# Fitting a minibinder to a bacterial ATPase

This site on a bacterial ATPase poses a mixed chemical problem. Valine, leucine, methionine and tryptophan line an exposed helix, with arginines and a glutamate close by. A binder has to cover the greasy surface while leaving the charged groups either a partner or access to water.

Target sequence, possibly one domain of the protein: MNNTELSHLILSDHSRIEAAISTGAAWEVWFQVEFLMLLRAAHLGVAREVPYPPPNQALHLDVLARHNVESYAIEVKVESATNAGNKLLAETRKDIEKIAKYTEPVDARWVVSLAYSDVAKHSLRGFTVQNNGHAIYHESGAIGCMIVTV

Starting binder, 93 residues long: QRYSDEELLAMLRDKNPDKMEEALEELQRRVEALSAGGSSAEREVVLQGLAYALDYLAENPKAEEVRAAVWAMIAQLSEEDQSELADAYVEVD

Modelled complex:
């Protein structure tokens, strides 16, 4: 699996993501489970909250996904009331710094950032343009998805 | 309780269409009982049952009424219990 395939997998679910946003304040918790369901439906093995290697054992990786002989370390940040607008990109940058510390051998390190507000989507697009060798951005419906390869 | 813990979990795990509606109704009653206070053992059965229900939904993406019912049950859980549910779900075979 590559970053474009991951982006399309997530955005294929945009209607359910939109519905979750409109009906619940805790949609980031909802998405933790929904994302695992999407990965498993795509025939990936998943593990969650995987400890980082020493000396960063107190940090936990959101998702470790496996497909055939490949593995992918994934950090996920979703826009919420506490991470609204421009704050989403700021929190995403912290995840980029965080995942760089996941030094176990994996085939990819991805930071996924999901936005629904126009402000947040504009900030992710701007980051993607400035980082076009490492970041991709796609939209479906109201949902913007940036994936950064670290 | 109309079913033992093991009977309820087996009904959900096996995804028997003839028993799925009945299993989900029992699961709903147990979720509501947890909201009024429950033991760690009762909590564990509910979380495992919901994990099996999520696995059913992954295989049955058009089951809209079941999906709505399962997510309504999950929404009654604390954030901590929802995190534990995610842990239980990744372990379903």
């Amino acid at each position: 699996m590559n970053n474009t395939e991951l982006s399309h997998l997530i955005l294929s679910d945009h209607s359910r993501i939109e519905a979750a946003i409109s009906t619940g304040a805790a949609w980031e918790v909802w998405f933790q489970v929904e994302f695992l369901m999407l990965l498993r439906a795509a025939h990936l093995g998943v593990a969650r909250e995987v400890p980082y290697p020493p000396p960063n054992q107190a940090l936990h990786l959101d998702v470790l996904a496996r497909h055939n002989v490949e593995s992918y370390a994934i950090e996920v940040k979703v826009e919420s009331a506490t991470n609204a607008g421009n704050k989403l990109l700021a929190e995403t940058r912290k995840d980029i710094e965080k995942i760089a510390k996941y030094t176990e051998p994996v085939d990819a390190r991805w930071v996924v950032s999901l936005a629904y507000s126009d402000v947040a989507k504009h900030s992710l697009r701007g980051f993607t343009v400035q980082n076009n060798g490492h970041a991709i951005y796609h939209e479906s419906g109201a949902i913007g998805c940036m994936i950064v390869t670290v | 309780q109309r079913y033992s813990d093991e009977e309820l979990l087996a009904m959900l795990r096996d995804k028997n269409p003839d028993k799925m509606e009945e299993a989900l109704e029992e699961l709903q009653r147990r979720v509501e009982a947890l909201s009024a206070g429950g033991s760690s053992a009762e909590r564990e059965v509910v979380l495992q049952g919901l994990a099996y229900a999520l696995d059913y939904l992954a295989e049955n993406p058009k089951a809209e009424e079941v999906r709505a019912a399962v997510w309504a049950m999950i929404a009654q859980l604390s954030e901590e219990d929802q995190s534990e549910l995610a842990d239980a779900y990744v372990e379903v075979d």

All structures and binding effects here are inferred by computation rather than observed. Each variant is made from, and compared with, the best design so far, called the baseline.

## 1. P61R

P61R is predicted to yield a looser binder. The binder's loop proline only grazes target R16. Arginine forms salt bridges with target D13 and E34 and a backbone hydrogen bond to R16, while binder D55 gains a salt bridge with target R40. However, the new positive charge lies near that of R16. This repulsion, or the loss of proline's rigidity, may outweigh the gains.

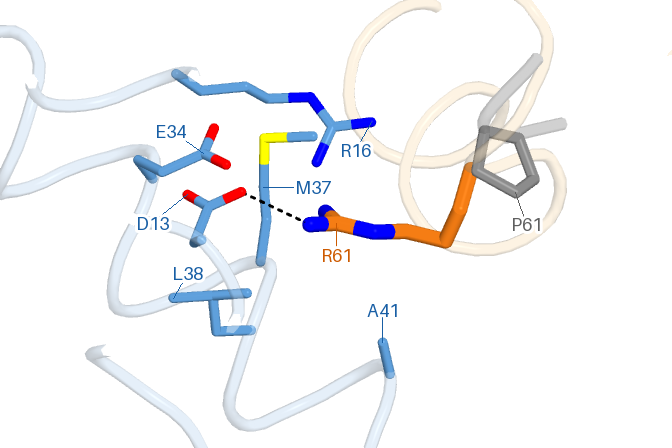
P61R near target D13, R16 and E34, with the old side chain gray, the new one orange and target residues blue. The close-ups each come from a single predicted structure, whose polar contacts are dashed; the text goes by what most predictions agree on, which may be fewer bonds.

## 2. R67Y

Applied to this binder, R67Y is predicted to benefit binding. On binder helix 4, arginine pairs with target E34 but sits against the like charge of target R16. Tyrosine hydrogen-bonds to E34 and rests against target R16, E34 and M37, although binder L54 loses its M37 contact. The likely advantage is keeping a partner for the glutamate without the repulsion. R67Y joins the baseline.

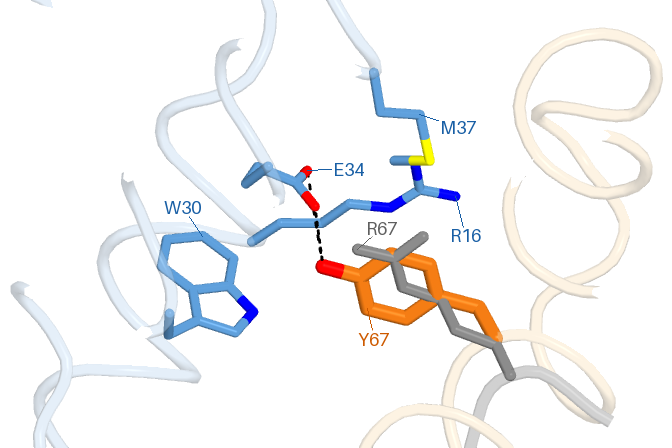
R67Y with target R16, W30, E34 and M37.

## 3. Q82R

In the Q82R variant, the modelled interaction is greatly weakened. Glutamine on binder helix 5 lies against target V29, whereas the arginine variant cannot be placed reliably. A long, charged side chain plausibly suits this nonpolar spot poorly.

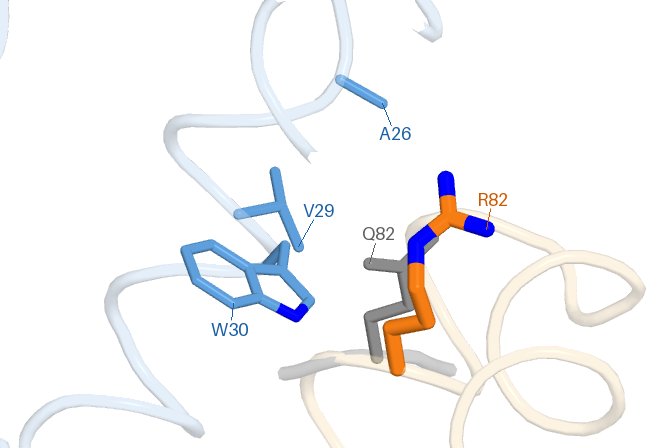
Q82R with target A26, V29 and W30.

## 4. Y89L

Y89L yields a much looser binder in the prediction. Tyrosine on binder helix 5 covers target L36, M37 and R40, with a backbone hydrogen bond to R40. Leucine still touches L36 and R40 but loses M37 and the hydrogen bond, and binder L54 parts from target V33. Hydrophobicity alone seems unable to replace the ring's reach and flat face.

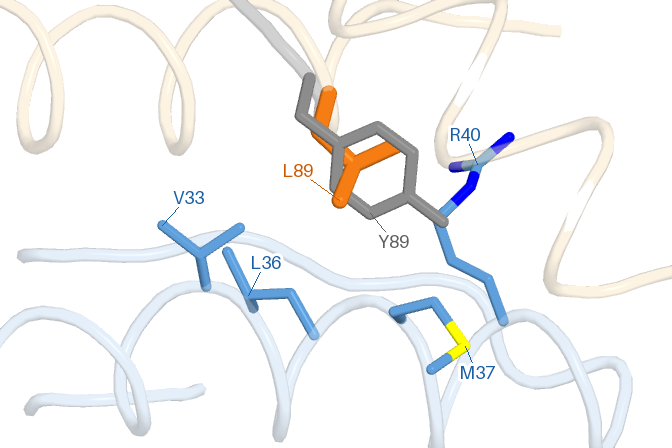
Y89L with target V33, L36, M37 and R40.

## 5. Y89I

Y89I is predicted to be strongly detrimental to binding. Tyrosine's fit against target L36, M37 and R40 gives way to an uncertain arrangement. Isoleucine is shorter and branches near the backbone, so it probably cannot span the same surface.

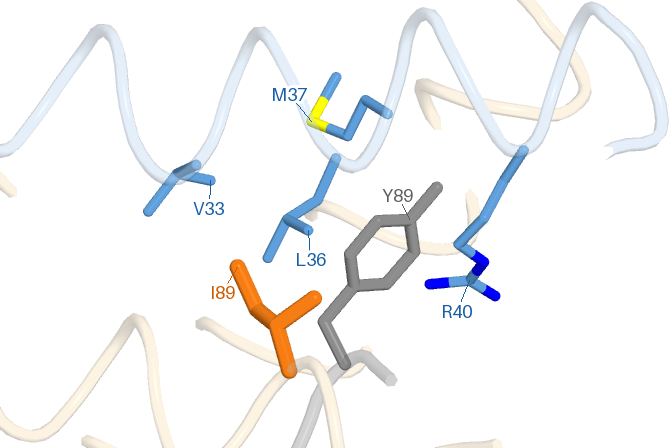
Y89I with target V33, L36, M37 and R40.

## 6. Y67K

In the Y67K variant, the computed interaction is far weaker. The ring that meets target R16, E34 and M37 is gone, and no dependable complex emerges. Lysine presumably restores the repulsion with R16 while offering less surface for packing.

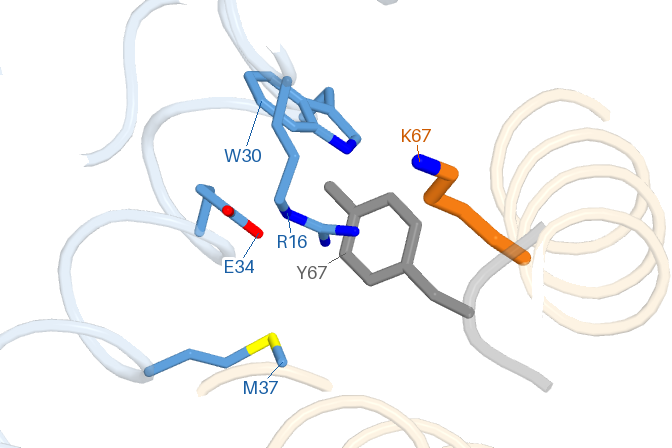
Y67K with target R16, W30, E34 and M37.

## 7. A86I

A86I is expected to yield a much looser binder. Alanine on binder helix 5 sits against target R48. The variant's placement is unresolved, but isoleucine may be too bulky for such a close approach.

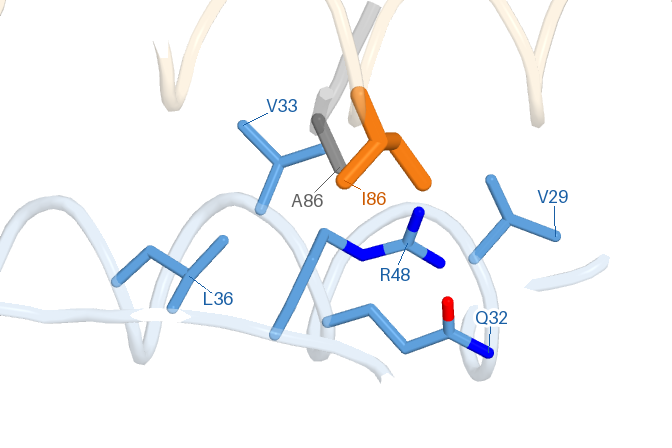
A86I with target V29, Q32, V33, L36 and R48.

## 8. Y89E

Applied to the baseline, Y89E is predicted to harm binding severely. Glutamate could in principle pair with target R40, but no convincing arrangement results. It removes the ring from target L36 and M37, and burying a charge against them would probably be costly.

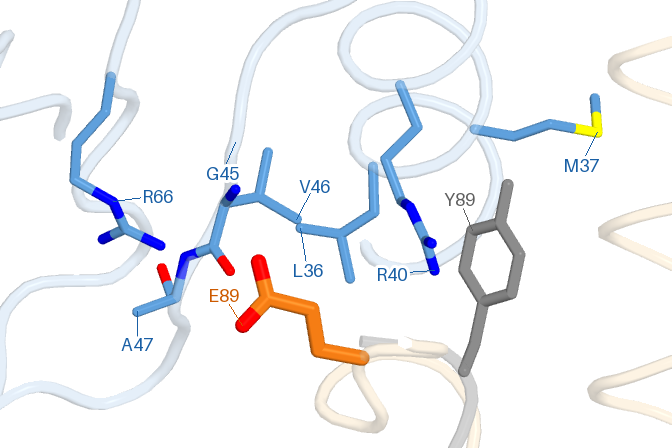
Y89E, laid onto the earlier design's pose, with target L36, M37, R40 and V46.

## 9. V92W

In the V92W variant, the predicted interaction is sharply weakened. Valine in the binder's tail makes a backbone hydrogen bond to target R40. The tryptophan variant has no trustworthy geometry, though its bulk might keep the tail from making that bond.

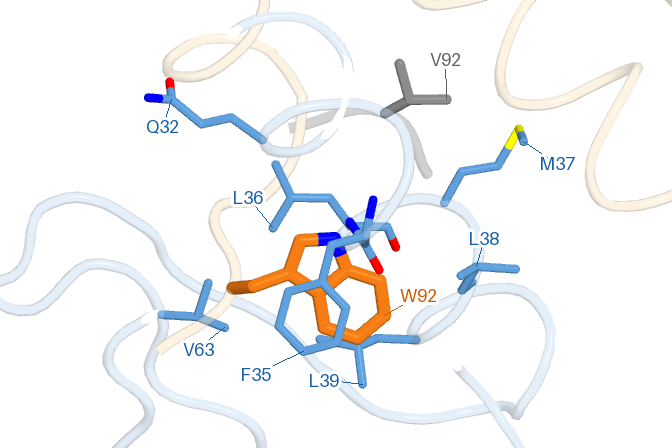
V92W, laid onto the earlier design's pose, with target Q32, F35, L36 and L39.

## 10. D93Y

D93Y yields a far looser binder in the model. The binder's terminal aspartate only brushes target R40, and the tyrosine variant cannot be positioned with confidence. Losing a negative charge near arginine may matter, but so faint a contact does not explain the size of the effect.

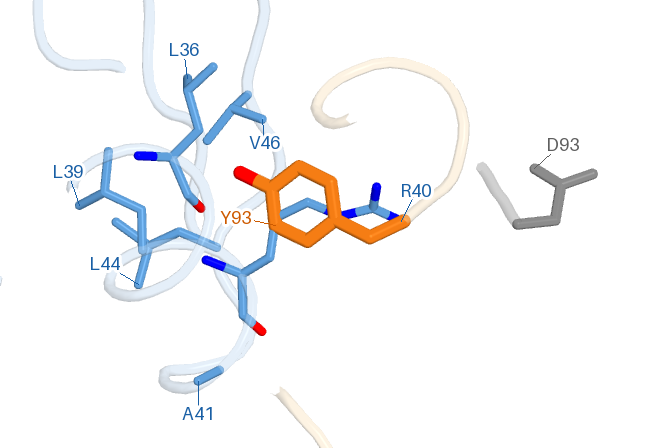
D93Y, laid onto the earlier design's pose, with target L36, L39, R40 and V46.

## 11. V92Q

V92Q is predicted to be very detrimental to binding. The backbone hydrogen bond to target R40 disappears, and glutamine finds no lasting partner. Binder D93 now lies against R40 and forms a salt bridge with it, apparently without compensating. Valine may help by shaping the tail's backbone.

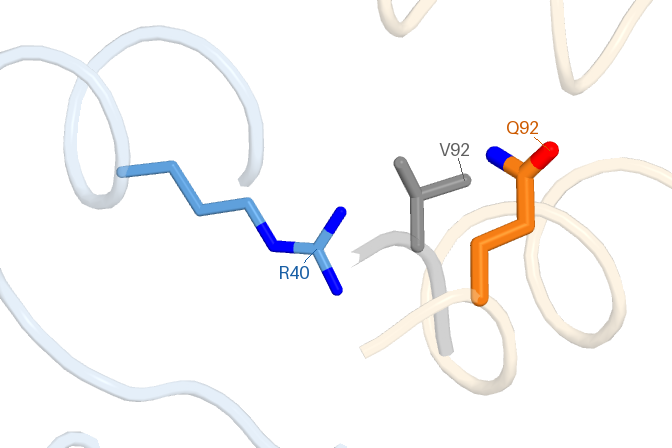
V92Q with target R40.

## 12. D87G

In the D87G variant, the modelled interaction is much weaker. Aspartate on binder helix 5 forms a salt bridge with target R48, which glycine scarcely reaches. Binder E79 also loses contact with target V29. Besides removing the charge pair, flexible glycine may destabilize the helix.

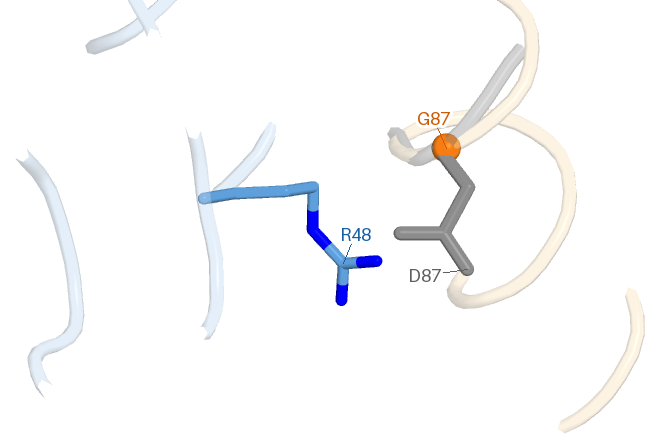
D87G with target R48.

## 13. V90W

V90W is predicted to yield a much looser binder. The binder's valine nestles among target L36, V46 and R48. With tryptophan the complex is poorly defined, suggesting that this niche has no room for a large ring system.

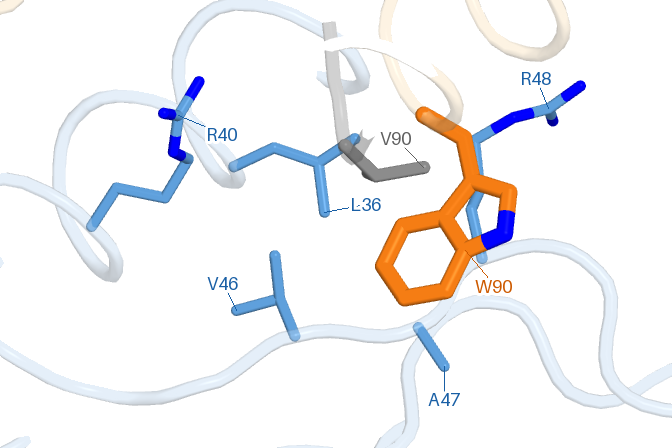
V90W with target L36, R40, V46 and R48.

## 14. P61S

Applied to the baseline, P61S is predicted to be detrimental to binding. In this background, both proline and serine make a backbone hydrogen bond to target R16. Binder Y67 gains packing and a hydrogen bond with target W30, while binder E79 leaves target V29. These trades do not clearly explain the result, but a more flexible loop would fit both this variant and P61R.

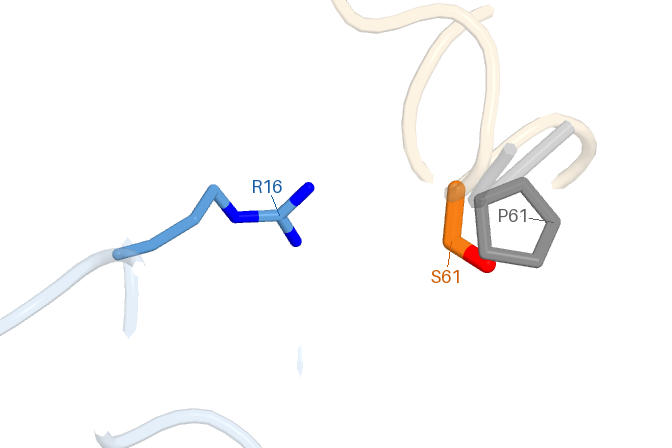
P61S with target R16.

## 15. L57I

In the L57I variant, the computed interaction is greatly weakened. Leucine on binder helix 3 touches target M37, whereas isoleucine meets target V33 instead. Binder Y67 also gains a hydrogen bond to target W30. The two side chains are isomers, so shape is the likely cause: moving the branch may disturb the fit around M37.

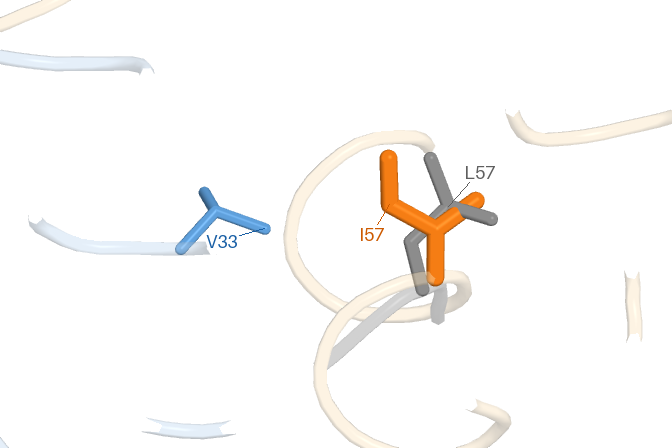
L57I with target V33, the old binder laid onto the new pose.

## 16. Q82V

Q82V is predicted to yield a tighter binder. Both side chains contact target V29, and binder V90 loses its contact with target R48. No new contact explains the gain, but a compact nonpolar residue probably matches V29 better than glutamine or arginine, which are costly to strip of water. Q82V joins R67Y in the baseline.

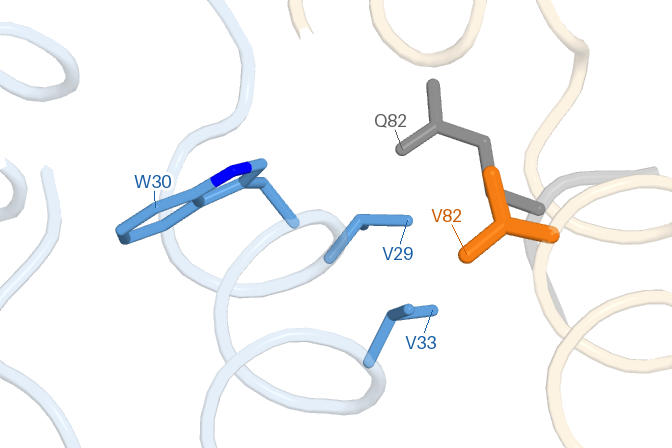
Q82V with target V29, W30 and V33.

## 17. Y89F

Applied to this binder, Y89F is predicted to benefit binding. Phenylalanine keeps the contacts with target L36, M37 and R40, including the backbone hydrogen bond. On binder helix 3, D55 gains a salt bridge with target R40, L57 meets target M37, and A58 meets R40. Dropping the hydroxyl while keeping the ring may let that helix settle closer. Y89F is carried forward.

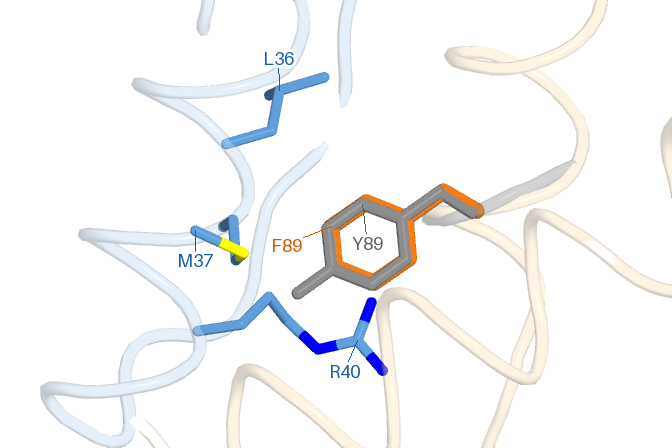
Y89F with target L36, M37 and R40.

## 18. D87A

In the D87A variant, the predicted interaction is weakened. The salt bridge with target R48 gives way to a glancing contact. Because alanine suits helices well, this suggests that the charge pair itself matters. The baseline keeps D87.

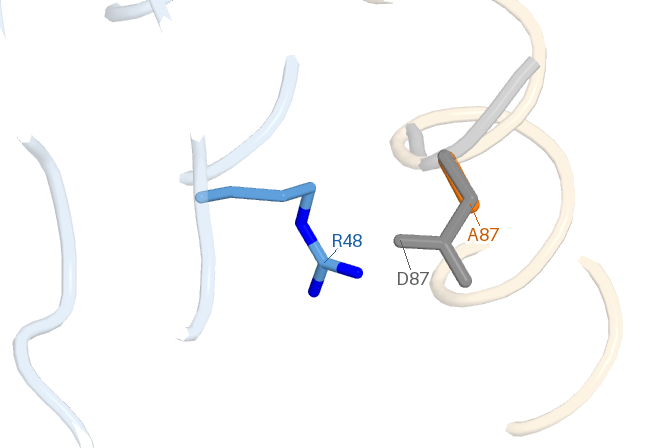
D87A with target R48.

## The resulting design

The best design is R67Y+Q82V+Y89F. It is predicted to bind far better than the starting binder, and its interface is modelled with confidence.

Final sequence: QRYSDEELLAMLRDKNPDKMEEALEELQRRVEALSAGGSSAEREVVLQGLAYALDYLAENPKAEEVYAAVWAMIAQLSEEDVSELADAFVEVD

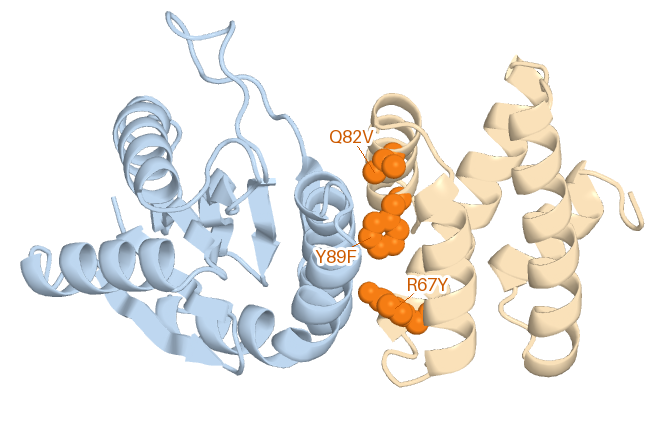
The final complex, with the target pale blue, the binder pale orange and the side chains changed by R67Y+Q82V+Y89F as orange spheres.

## What this target wants

The predictions favor closely fitted nonpolar side chains over the target's exposed helix. Binder position 89 does best with phenylalanine across target L36, M37 and R40, and position 82 with valine against target V29. Binder L57 covers target M37, while small residues at binder positions 86 and 90 fit beside target R48. Binder L54 and W71 add packing around target V33, though neither is varied here.

Around this core, the predictions favor complementary polar groups. Binder Y67 gives target E34 an uncharged hydrogen-bond partner, and binder D55, E64 and D87 pair with target R40, R16 and R48, respectively. Binder P61 and V92, with their backbone hydrogen bonds, appear worth keeping, as does the terminal D93.

They disfavor positive charge near target R16 or V29, added bulk at binder positions 86, 90, 92 and 93, isoleucine at 57, and the loss of either the ring at 89 or the acid at 87.